Fitting a nanobody to a charged helical surface

How do you grip a surface on which acidic and basic side chains lie among aromatic rings and small hydrophobic patches? Covering the hydrophobic parts is favorable, but a charge that loses its water needs a partner in return. That is the problem posed by this mostly helical site on a cyclic-phosphate processing receiver domain-containing protein from Paenibacillus.

Here is the target: MIDLFLDDLRPCPKGFHIARTVEEAVSICESNNIRRLSLDHDLGGVEGNYTLTGYDFCKWLVEKWVLGDYSALPEAIFLHTSNPVGRDNMRQILHRYNPGEVKVYNSPMPEYNLATGGFVEGF

Our binder is a nanobody, and it starts as: QVQLVESGGGLVQPRGSLRLSCAASGFLSNYLNVSWYRQAPGKEREMVSTIDLLDGKTNYSDSVKGRFTISRDNAKNTVYLHMNSLKPEDTAVYYCNAGKLGRGPWGQGTQVTVSS

Modelled complex:
């Protein structure tokens, strides 16, 4: 089981696997069992006439759940984005299609400080 | 598993129109996204248009925006690509794909040729 951090810029938390793009995050989820998943919304870049975000990753994940594919069923998801609209959109789709007891948090992991890009003291 | 069959390709004059169909055998409703891609000889496959089956939102590549329209008919389990104002550079094999980010099944493709 691994922990996955999707963020285009912030330093990866100690012990986490890093994905800088939605495609990288999807590929990691396809090859591994995920314990904790920490998601940003705003991932930079534009491809064609639309931008891939953490919300697009969430759509991919819930599509697997709707299809009955629970190979990427994390214990917990942390919405570590500072974008309040993006965070709420991600929360709503994950809640609506949650197949069981996946815990979804509207905050970063308690041990991670978004402002400094590191662990909170005592973790 | 769903199987996808594209149809409606052919030879067409410039500024002409075609409607491509992507018919699904199986439960298309289990997928949250359908896209049309195309591949011209010697080029990489590129996304043309996508429709989100949750909320109906559509997206288009810049090269087709304003000329192509993606739509669906849930009763017929079919997604359409309406192509207007066709240009020689639209010549390609067109594929439909069910699933987000190209991760689900693909059709066999249908050839569209726009005469020069």
């Amino acid at each position: 089981m691994i922990d996955l951090f999707l963020d285009d810029l912030r330093p990866c938390p100690k012990g986490f696997h890093i994905a800088r793009t939605v495609e990288e995050a999807v590929s990691i989820c396809e090859s591994n069992n995920i314990r904790r998943l920490s998601l940003d919304h705003d991932l930079g870049g534009v491809e064609g006439n639309y931008t891939l975000t953490g919300y697009d990753f969430c759509k991919w994940l819930v599509e697997k759940w709707v299809l009955g594919d629970y190979s990427a069923l994390p214990e917990a998801i942390f919405l570590h984005t500072s974008n309040p609209v993006g965070r709420d959109n991600m929360r709503q789709i994950l809640h609506r299609y949650n197949p069981g007891e996946v815990k979804v948090y509207n905050s970063p992991m308690p041990e991670y400080n978004l402002a400094t890009g590191g662990f909170v003291e005592g973790f | 598993q769903v199987q996808l069959v594209e149809s409606g390709g052919g030879l067409v004059q410039p500024r002409g129109s075609l409607r491509l169909s992507c018919a699904a055998s199986g439960f298309l409703s289990n997928y949250l996204n359908v896209s049309w891609y195309r591949q011209a000889p010697g080029k990489e496959r590129e996304m043309v248009s996508t429709i989100d089956l949750l909320d109906g939102k559509t997206n288009y590549s810049d090269s087709v925006k304003g000329r192509f329209t993606i739509s669906r008919d849930n009763a017929k389990n079919t997604v359409y690509l309406h192509m207007n104002s066709l240009k020689p550079e639209d010549t390609a094999v067109y594929y439909c794909n069910a699933g987000k980010l190209g991760r689900g099944p693909w059709g066999q493709g249908t050839q569209v040729t726009v005469s020069s």

Numbering runs sequentially along each chain and follows no antibody scheme. All structures and outcomes here come from computation, and none from experiment.

In the starting model, the binder's CDR1 loop rests against the target's Val62, Glu63 and Leu67. CDR2 meets the target's Tyr50, Lys59, Ile93 and Tyr97, while CDR3 lies against the target's Trp60 and pairs with its Glu30 and Asp56. Each mutant is made from the running best, and its changes carry forward only if it does better.

We begin with the binder's Tyr31 to Trp in CDR1 and Gly99 to Tyr in CDR3. Versus the running best, this pair is predicted to bind worse. Tyr31 leans on the target's Leu67, and Gly99 just grazes the target's Glu63. Both changes add bulk, so crowding is plausible, but the mutant cannot be placed reliably enough to tell.

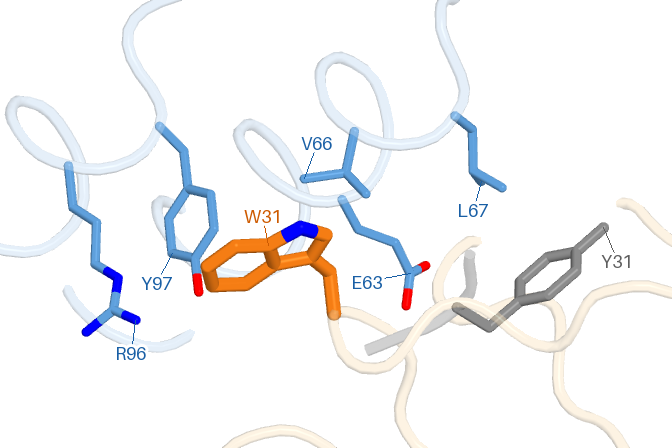
Tyr31 to Trp is overlaid on the earlier pose, with the old side chain gray, the new one orange, and target residues including Glu63 and Leu67 blue. Throughout, dashed lines are the polar contacts of just the one model drawn; the description keeps to bonds found in a majority of the models.

Next is Asn59 to Met, in the binder's CDR2. The computed verdict is that it destabilizes binding. The asparagine lies against the target's Tyr50, and with methionine no dependable arrangement emerges. Perhaps this position needs a polar end, even beside an aromatic ring.

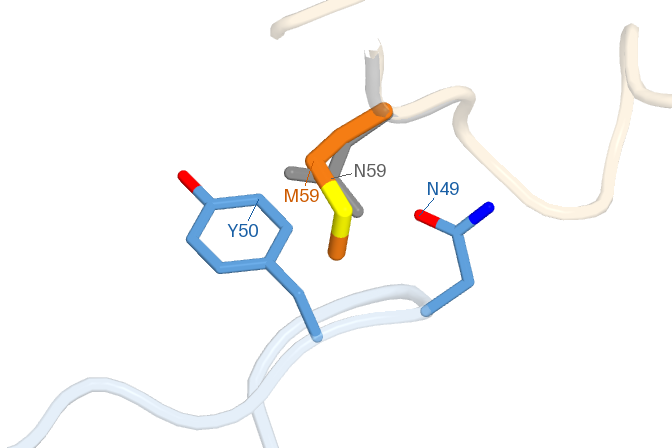
Asn59 to Met is overlaid on the earlier pose beside the target's Asn49 and Tyr50.

Now take the binder's Asn59 to Lys. Predicted affinity turns out lower. The model is too uncertain to say what replaces the contact with the target's Tyr50. It seems that simply offering a positive charge here is not enough.

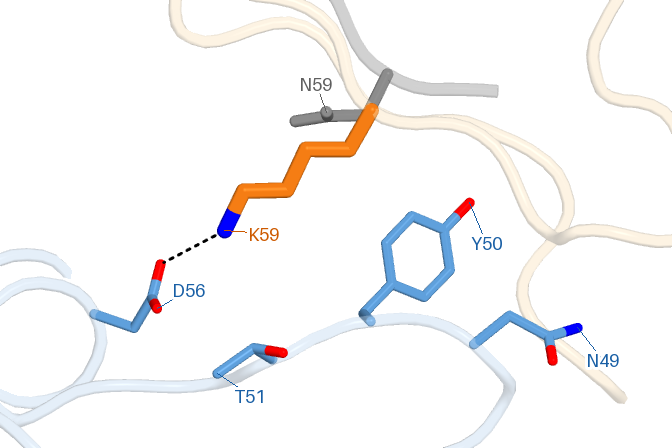
Asn59 to Lys is shown with the target's Asn49, Tyr50, Thr51 and Asp56.

The mutant combining Asn30 to Tyr and Tyr31 to Arg in CDR1 is one to drop, with weaker binding expected. Both original residues touch the target's Leu67, and neither replacement can be located with confidence. A charged group may be a poor neighbor for that leucine, though the new ring could equally be responsible.

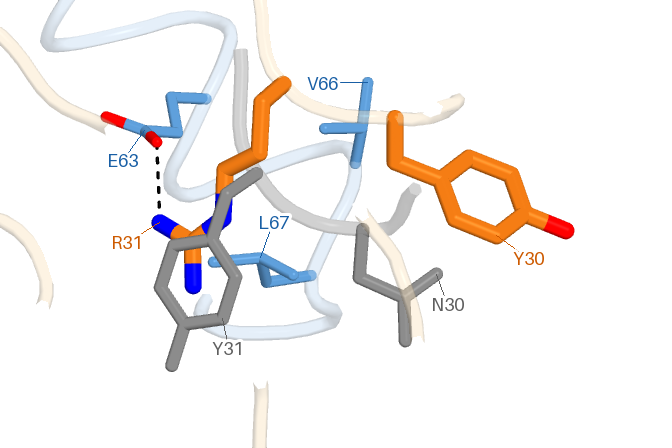
Asn30 to Tyr and Tyr31 to Arg appear with the target's Glu63, Val66 and Leu67.

What do Asn33 to Arg in CDR1 and Arg103 to Ala in CDR3 do to predicted binding? They weaken it. Asn33 hardly reaches the target's Glu63, whereas Arg103 lies on the target's Trp60 and forms a salt bridge with its Glu30. We have no trustworthy view of the new contacts. Alanine cannot keep that bridge, but either change could contribute.

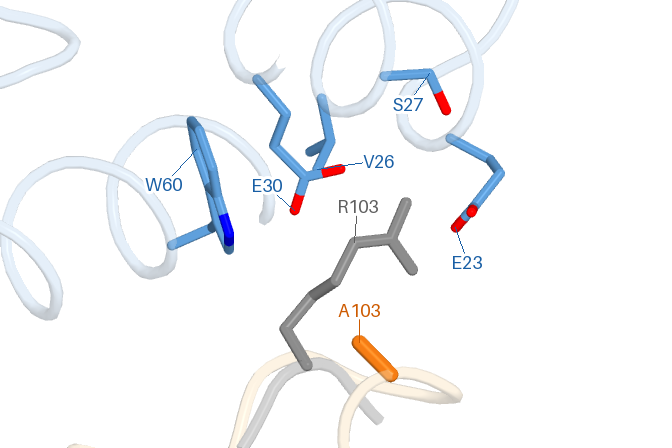
Arg103 to Ala is overlaid on the earlier pose near the target's Glu23, Glu30 and Trp60.

Versus the running best, still our starting design, Leu53 to Phe in CDR2 is predicted to bind better, and we carry it forward. Neither side chain makes lasting contact with the target, so the contacts offer no direct explanation. Elsewhere, the binder's Asp52 settles against the target's Lys59, and the binder's Asn30 leaves the target's Leu67. The ring may act by shaping its own loop.

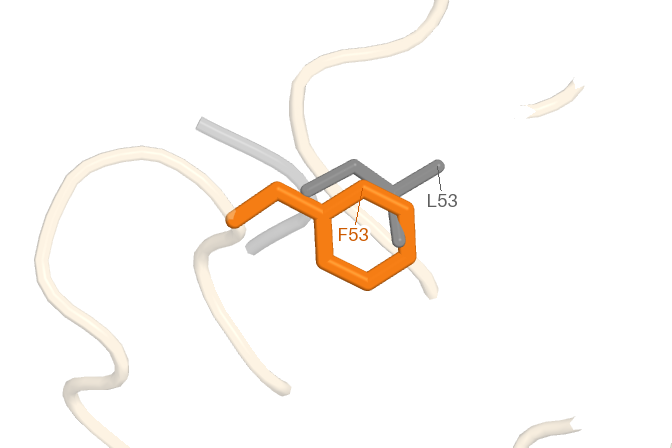
Leu53 to Phe is shown with no target residue near enough to draw.

Next door in CDR2 comes Leu54 to Ile. The computed verdict is stabilizing for binding, so isoleucine stays. Leucine rests on the target's Tyr97, and isoleucine keeps that contact while adding the target's Lys59. Branching closer to the backbone may fit better between the ring and the lysine's hydrocarbon stem. The binder's Asn33 also gains a backbone hydrogen bond to the target's Glu63, while its Arg103 gives up a salt bridge to the target's Glu23.

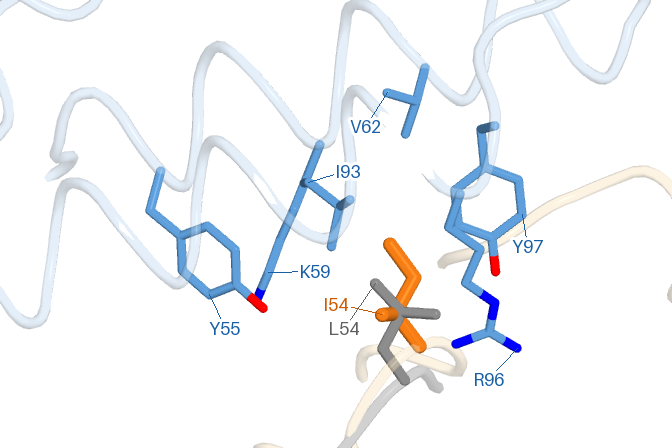
Leu54 to Ile is shown among the target's Lys59, Val62, Ile93 and Tyr97.

Following Asn59 to Arg in CDR2 and Arg103 to Lys in CDR3, predicted affinity turns out higher, and both join the running best. Like the asparagine, Arg59 lies against the target's Tyr50, but it also hydrogen bonds to that residue and forms salt bridges with the target's Glu47 and Asp56. Its broad guanidinium group can serve several partners at once, which may be what methionine and lysine lack. Lys103 preserves the contacts with the target's Glu30 and Trp60. The new contacts are at position 59, but the pairing prevents us from assigning credit.

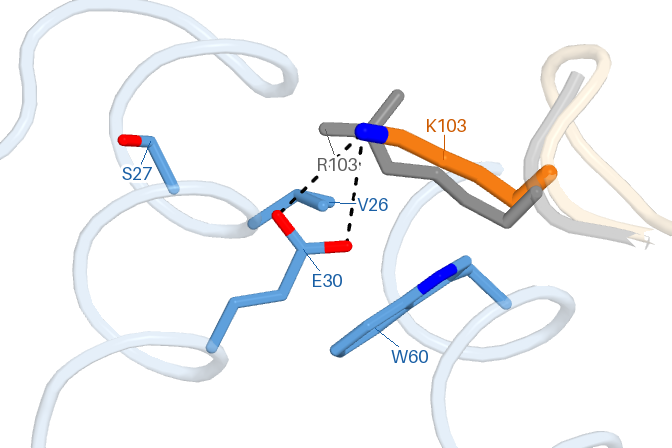
Arg103 to Lys is shown with the target's Val26, Ser27, Glu30 and Trp60.

The mutant carrying only the binder's Asn33 to Arg is a discard, predicted to bind far worse. Asn33 has its backbone hydrogen bond to the target's Glu63, and with arginine the complex has no convincing geometry. In these surroundings, the long charged side chain may have nowhere suitable to go.

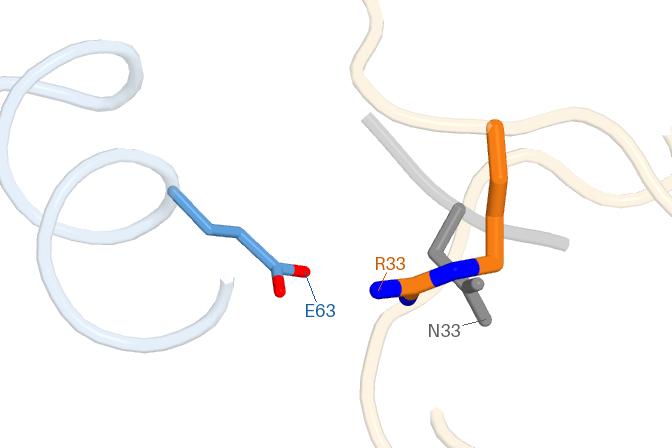
Asn33 to Arg appears beside the target's Glu63.

What Thr50 to Arg in CDR2 does to modelled binding is weaken it greatly. The small threonine only brushes the target's Tyr50, and the arginine's position is unresolved. There may be too little room for it, although the contacts cannot establish that.

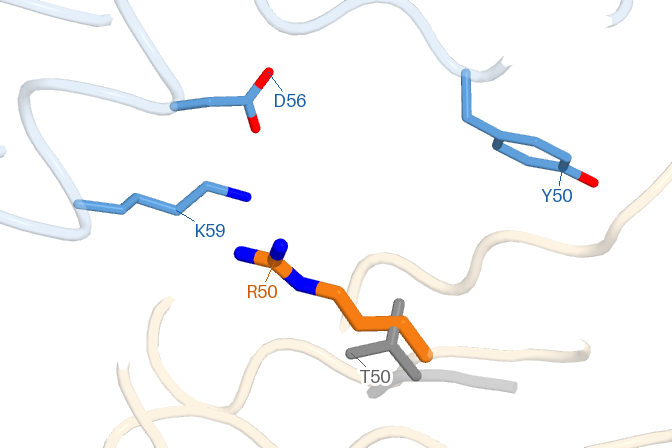
Thr50 to Arg is shown with the target's Tyr50, Asp56 and Lys59.

Now combine the binder's Arg59 to Met with Lys100 to Arg in CDR3. Versus the running best, this mutant is expected to bind far worse. Met59 still touches the target's Tyr50 but loses the hydrogen bond and salt bridges. Arg100 stays against the target's Lys59 and Trp60, without the lysine's bridge to the target's Asp56. Nearby, the binder's Leu101 moves from the target's Leu52 to its Val26. Leaving acidic groups without partners is a likely cost, and both changes take part in that.

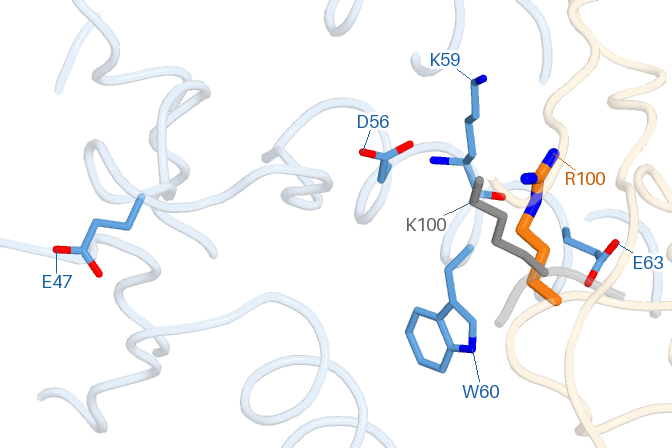
Lys100 to Arg is shown among the target's Asp56, Lys59, Trp60 and Glu63.

For Asn33 to Ala in CDR1, the computed verdict is strongly destabilizing for binding. The mutant has no reliable placement. Alanine could in principle keep a backbone hydrogen bond to the target's Glu63, so that contact does not explain the result. The asparagine side chain may help hold the loop in shape.

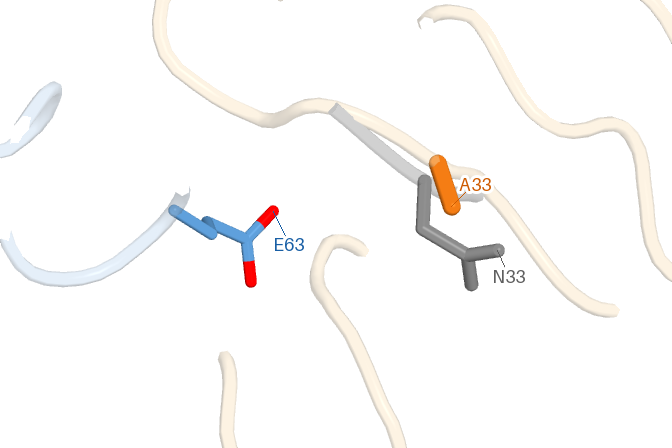
Asn33 to Ala appears beside the target's Glu63.

Following the binder's Asn33 to Arg and Lys100 to Arg together, predicted affinity turns out higher, and we keep both. Arg33 retains the backbone hydrogen bond to the target's Glu63 and adds a salt bridge to its Glu47. Arg100 remains on the target's Lys59 and Trp60, now bridging to the target's Glu63 instead of Asp56. The neighbors shift too: the binder's Leu32 trades the target's Val62 for Val66, and its Leu101 trades the target's Leu52 for Glu23 and Val26.

Remember that Arg33 alone does far worse on this same background. Its value therefore depends on position 100, perhaps because Arg100 reseats the loops so that Arg33 can reach an acidic partner.

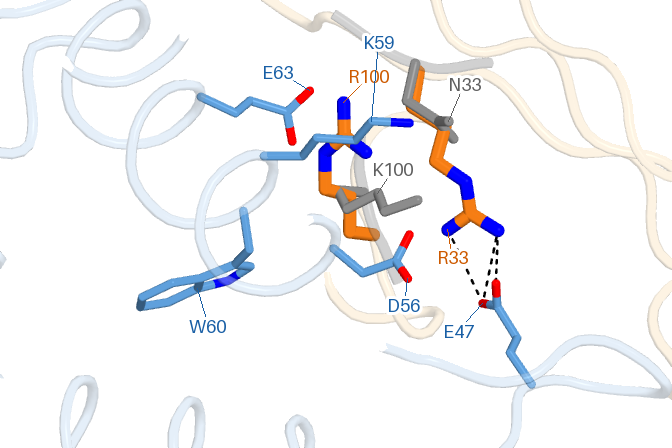
Asn33 to Arg and Lys100 to Arg are shown with the target's Glu47, Asp56, Trp60 and Glu63.

The mutant with Arg100 to Leu in CDR3 is one to drop, with far weaker binding predicted. Leucine still lies against the target's Lys59, Trp60 and Glu63, and makes a backbone hydrogen bond to that glutamate, but the salt bridge is gone. The binder also loses Arg33's backbone bond to the target's Glu63 and Ile54's contact with the target's Tyr97. We can infer that packing alone is insufficient here, and that the charge helps organize the surrounding interface.

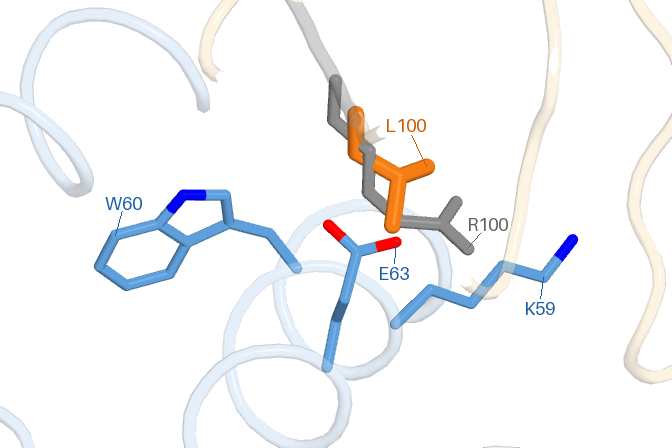
Arg100 to Leu is shown with the target's Lys59, Trp60 and Glu63.

What do Ser29 to Asn in CDR1 and Ile54 to Tyr in CDR2 do to computed binding? They weaken it severely. Ser29 has no regular partner, while Ile54 fits against the target's Lys59 and Tyr97 and makes a backbone hydrogen bond to its Arg96. Tyrosine may be too large for that space, but the new geometry is uncertain and we cannot exclude an effect of Asn29.

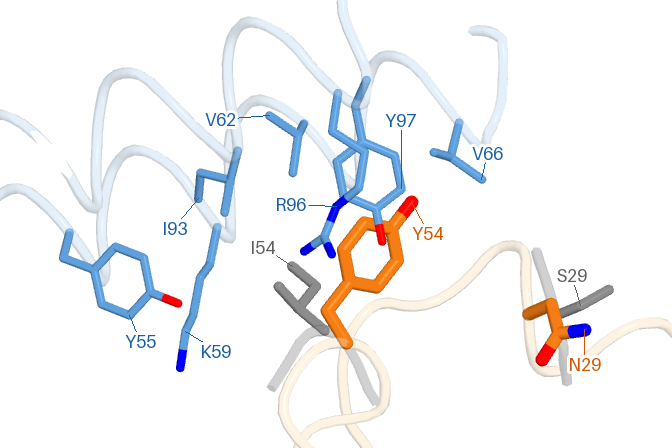
Ser29 to Asn and Ile54 to Tyr are overlaid on the earlier pose, with the target's Lys59, Arg96 and Tyr97.

Versus the running best, Ile54 to Val with Arg59 to Lys, both in CDR2, is predicted to bind far worse. No credible complex emerges, conservative though the changes look. Valine may fall short of the target's Lys59 and Tyr97, and lysine may not reproduce arginine's combined hold on the target's Tyr50 and Asp56. Either or both could matter.

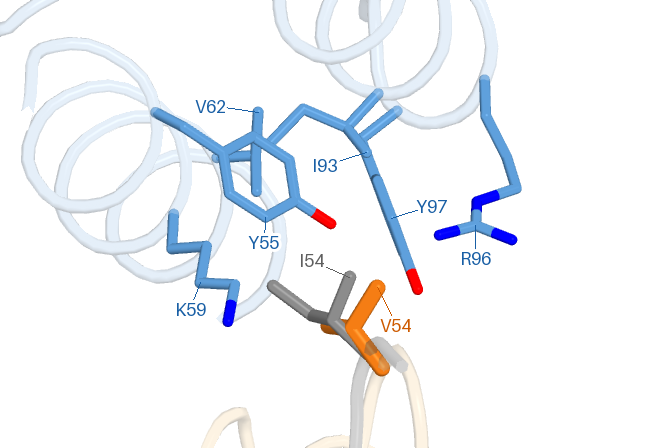
Ile54 to Val is overlaid on the earlier pose among the target's Lys59, Ile93 and Tyr97.

Also in CDR2, consider Asp55 to Tyr with Arg59 to Tyr. The computed verdict is strongly destabilizing for binding. Asp55 hydrogen bonds to the target's Tyr55 and pairs with its Lys59, while the binder's Arg59 pairs with the target's Asp56. We cannot say where the new rings sit, but neutral tyrosines can make neither salt bridge, which plausibly accounts for the loss.

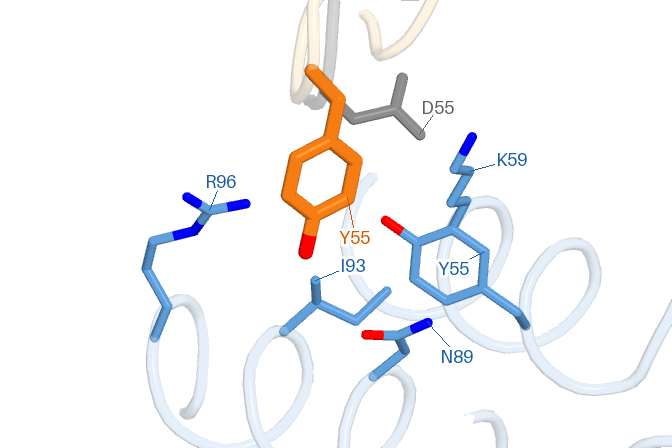
Asp55 to Tyr is overlaid on the earlier pose near the target's Tyr55, Lys59 and Arg96.

Following Arg33 to Pro in CDR1 and Lys103 to Arg in CDR3, predicted affinity turns out much lower. Pro33 scarcely meets the target's Glu63 and has no bridge to its Glu47, and the backbone hydrogen bonds to Glu63 from the binder's positions 32 and 33 disappear. Arg103 keeps the bridge to the target's Glu30 and adds one to Glu23, while leaving Val26. Proline restricts the backbone and lacks an amide hydrogen, which makes it the likelier cause, though it is not tested alone.

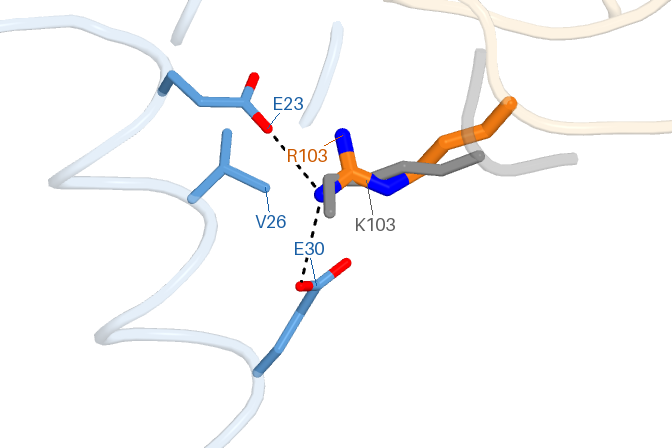
Lys103 to Arg is shown with the target's Glu23, Val26 and Glu30.

The overall best design thus carries Asn33 to Arg, Leu53 to Phe, Leu54 to Ile, Asn59 to Arg, Lys100 to Arg and Arg103 to Lys. It is predicted to bind far better than the start, and its interface is modelled with confidence.

Its sequence is: QVQLVESGGGLVQPRGSLRLSCAASGFLSNYLRVSWYRQAPGKEREMVSTIDFIDGKTRYSDSVKGRFTISRDNAKNTVYLHMNSLKPEDTAVYYCNAGRLGKGPWGQGTQVTVSS

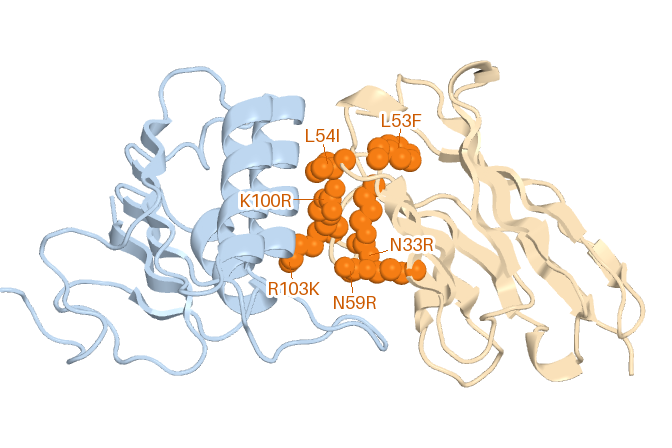
The whole final complex shows the target in pale blue and the binder in pale orange, with side chains that differ from the start as orange spheres.

So what does this target want from a binder? The predictions favor positive side chains placed to meet its acids, often while lying against an aromatic ring. That means arginine at binder position 59 for the target's Asp56 and Tyr50, and arginine at 100 for its Glu63 and Trp60. Arginine at binder position 33 reaches the target's Glu47, but is favored only alongside Arg100. At binder position 103, lysine or arginine pairs with the target's Glu30.

Around the target's Lys59, the favored design supplies the opposite charge with Asp52 and Asp55, and a close hydrophobic fit with Ile54, while Phe53 seems to help indirectly. The binder's Tyr31, Leu32 and Leu101 cover the target's Leu67, Val66 and Val26 respectively, and CDR1 holds the target's Glu63 through backbone hydrogen bonds.

The predictions argue against giving the binder leucine at 100, methionine or lysine at 59, alanine at 33 or arginine at 50. Less directly, they discourage proline at 33, resizing Ile54, and removing the charge at 55 or 103. Above all, they favor choosing charged residues together, since the same arginine can hurt or help depending on its neighbors.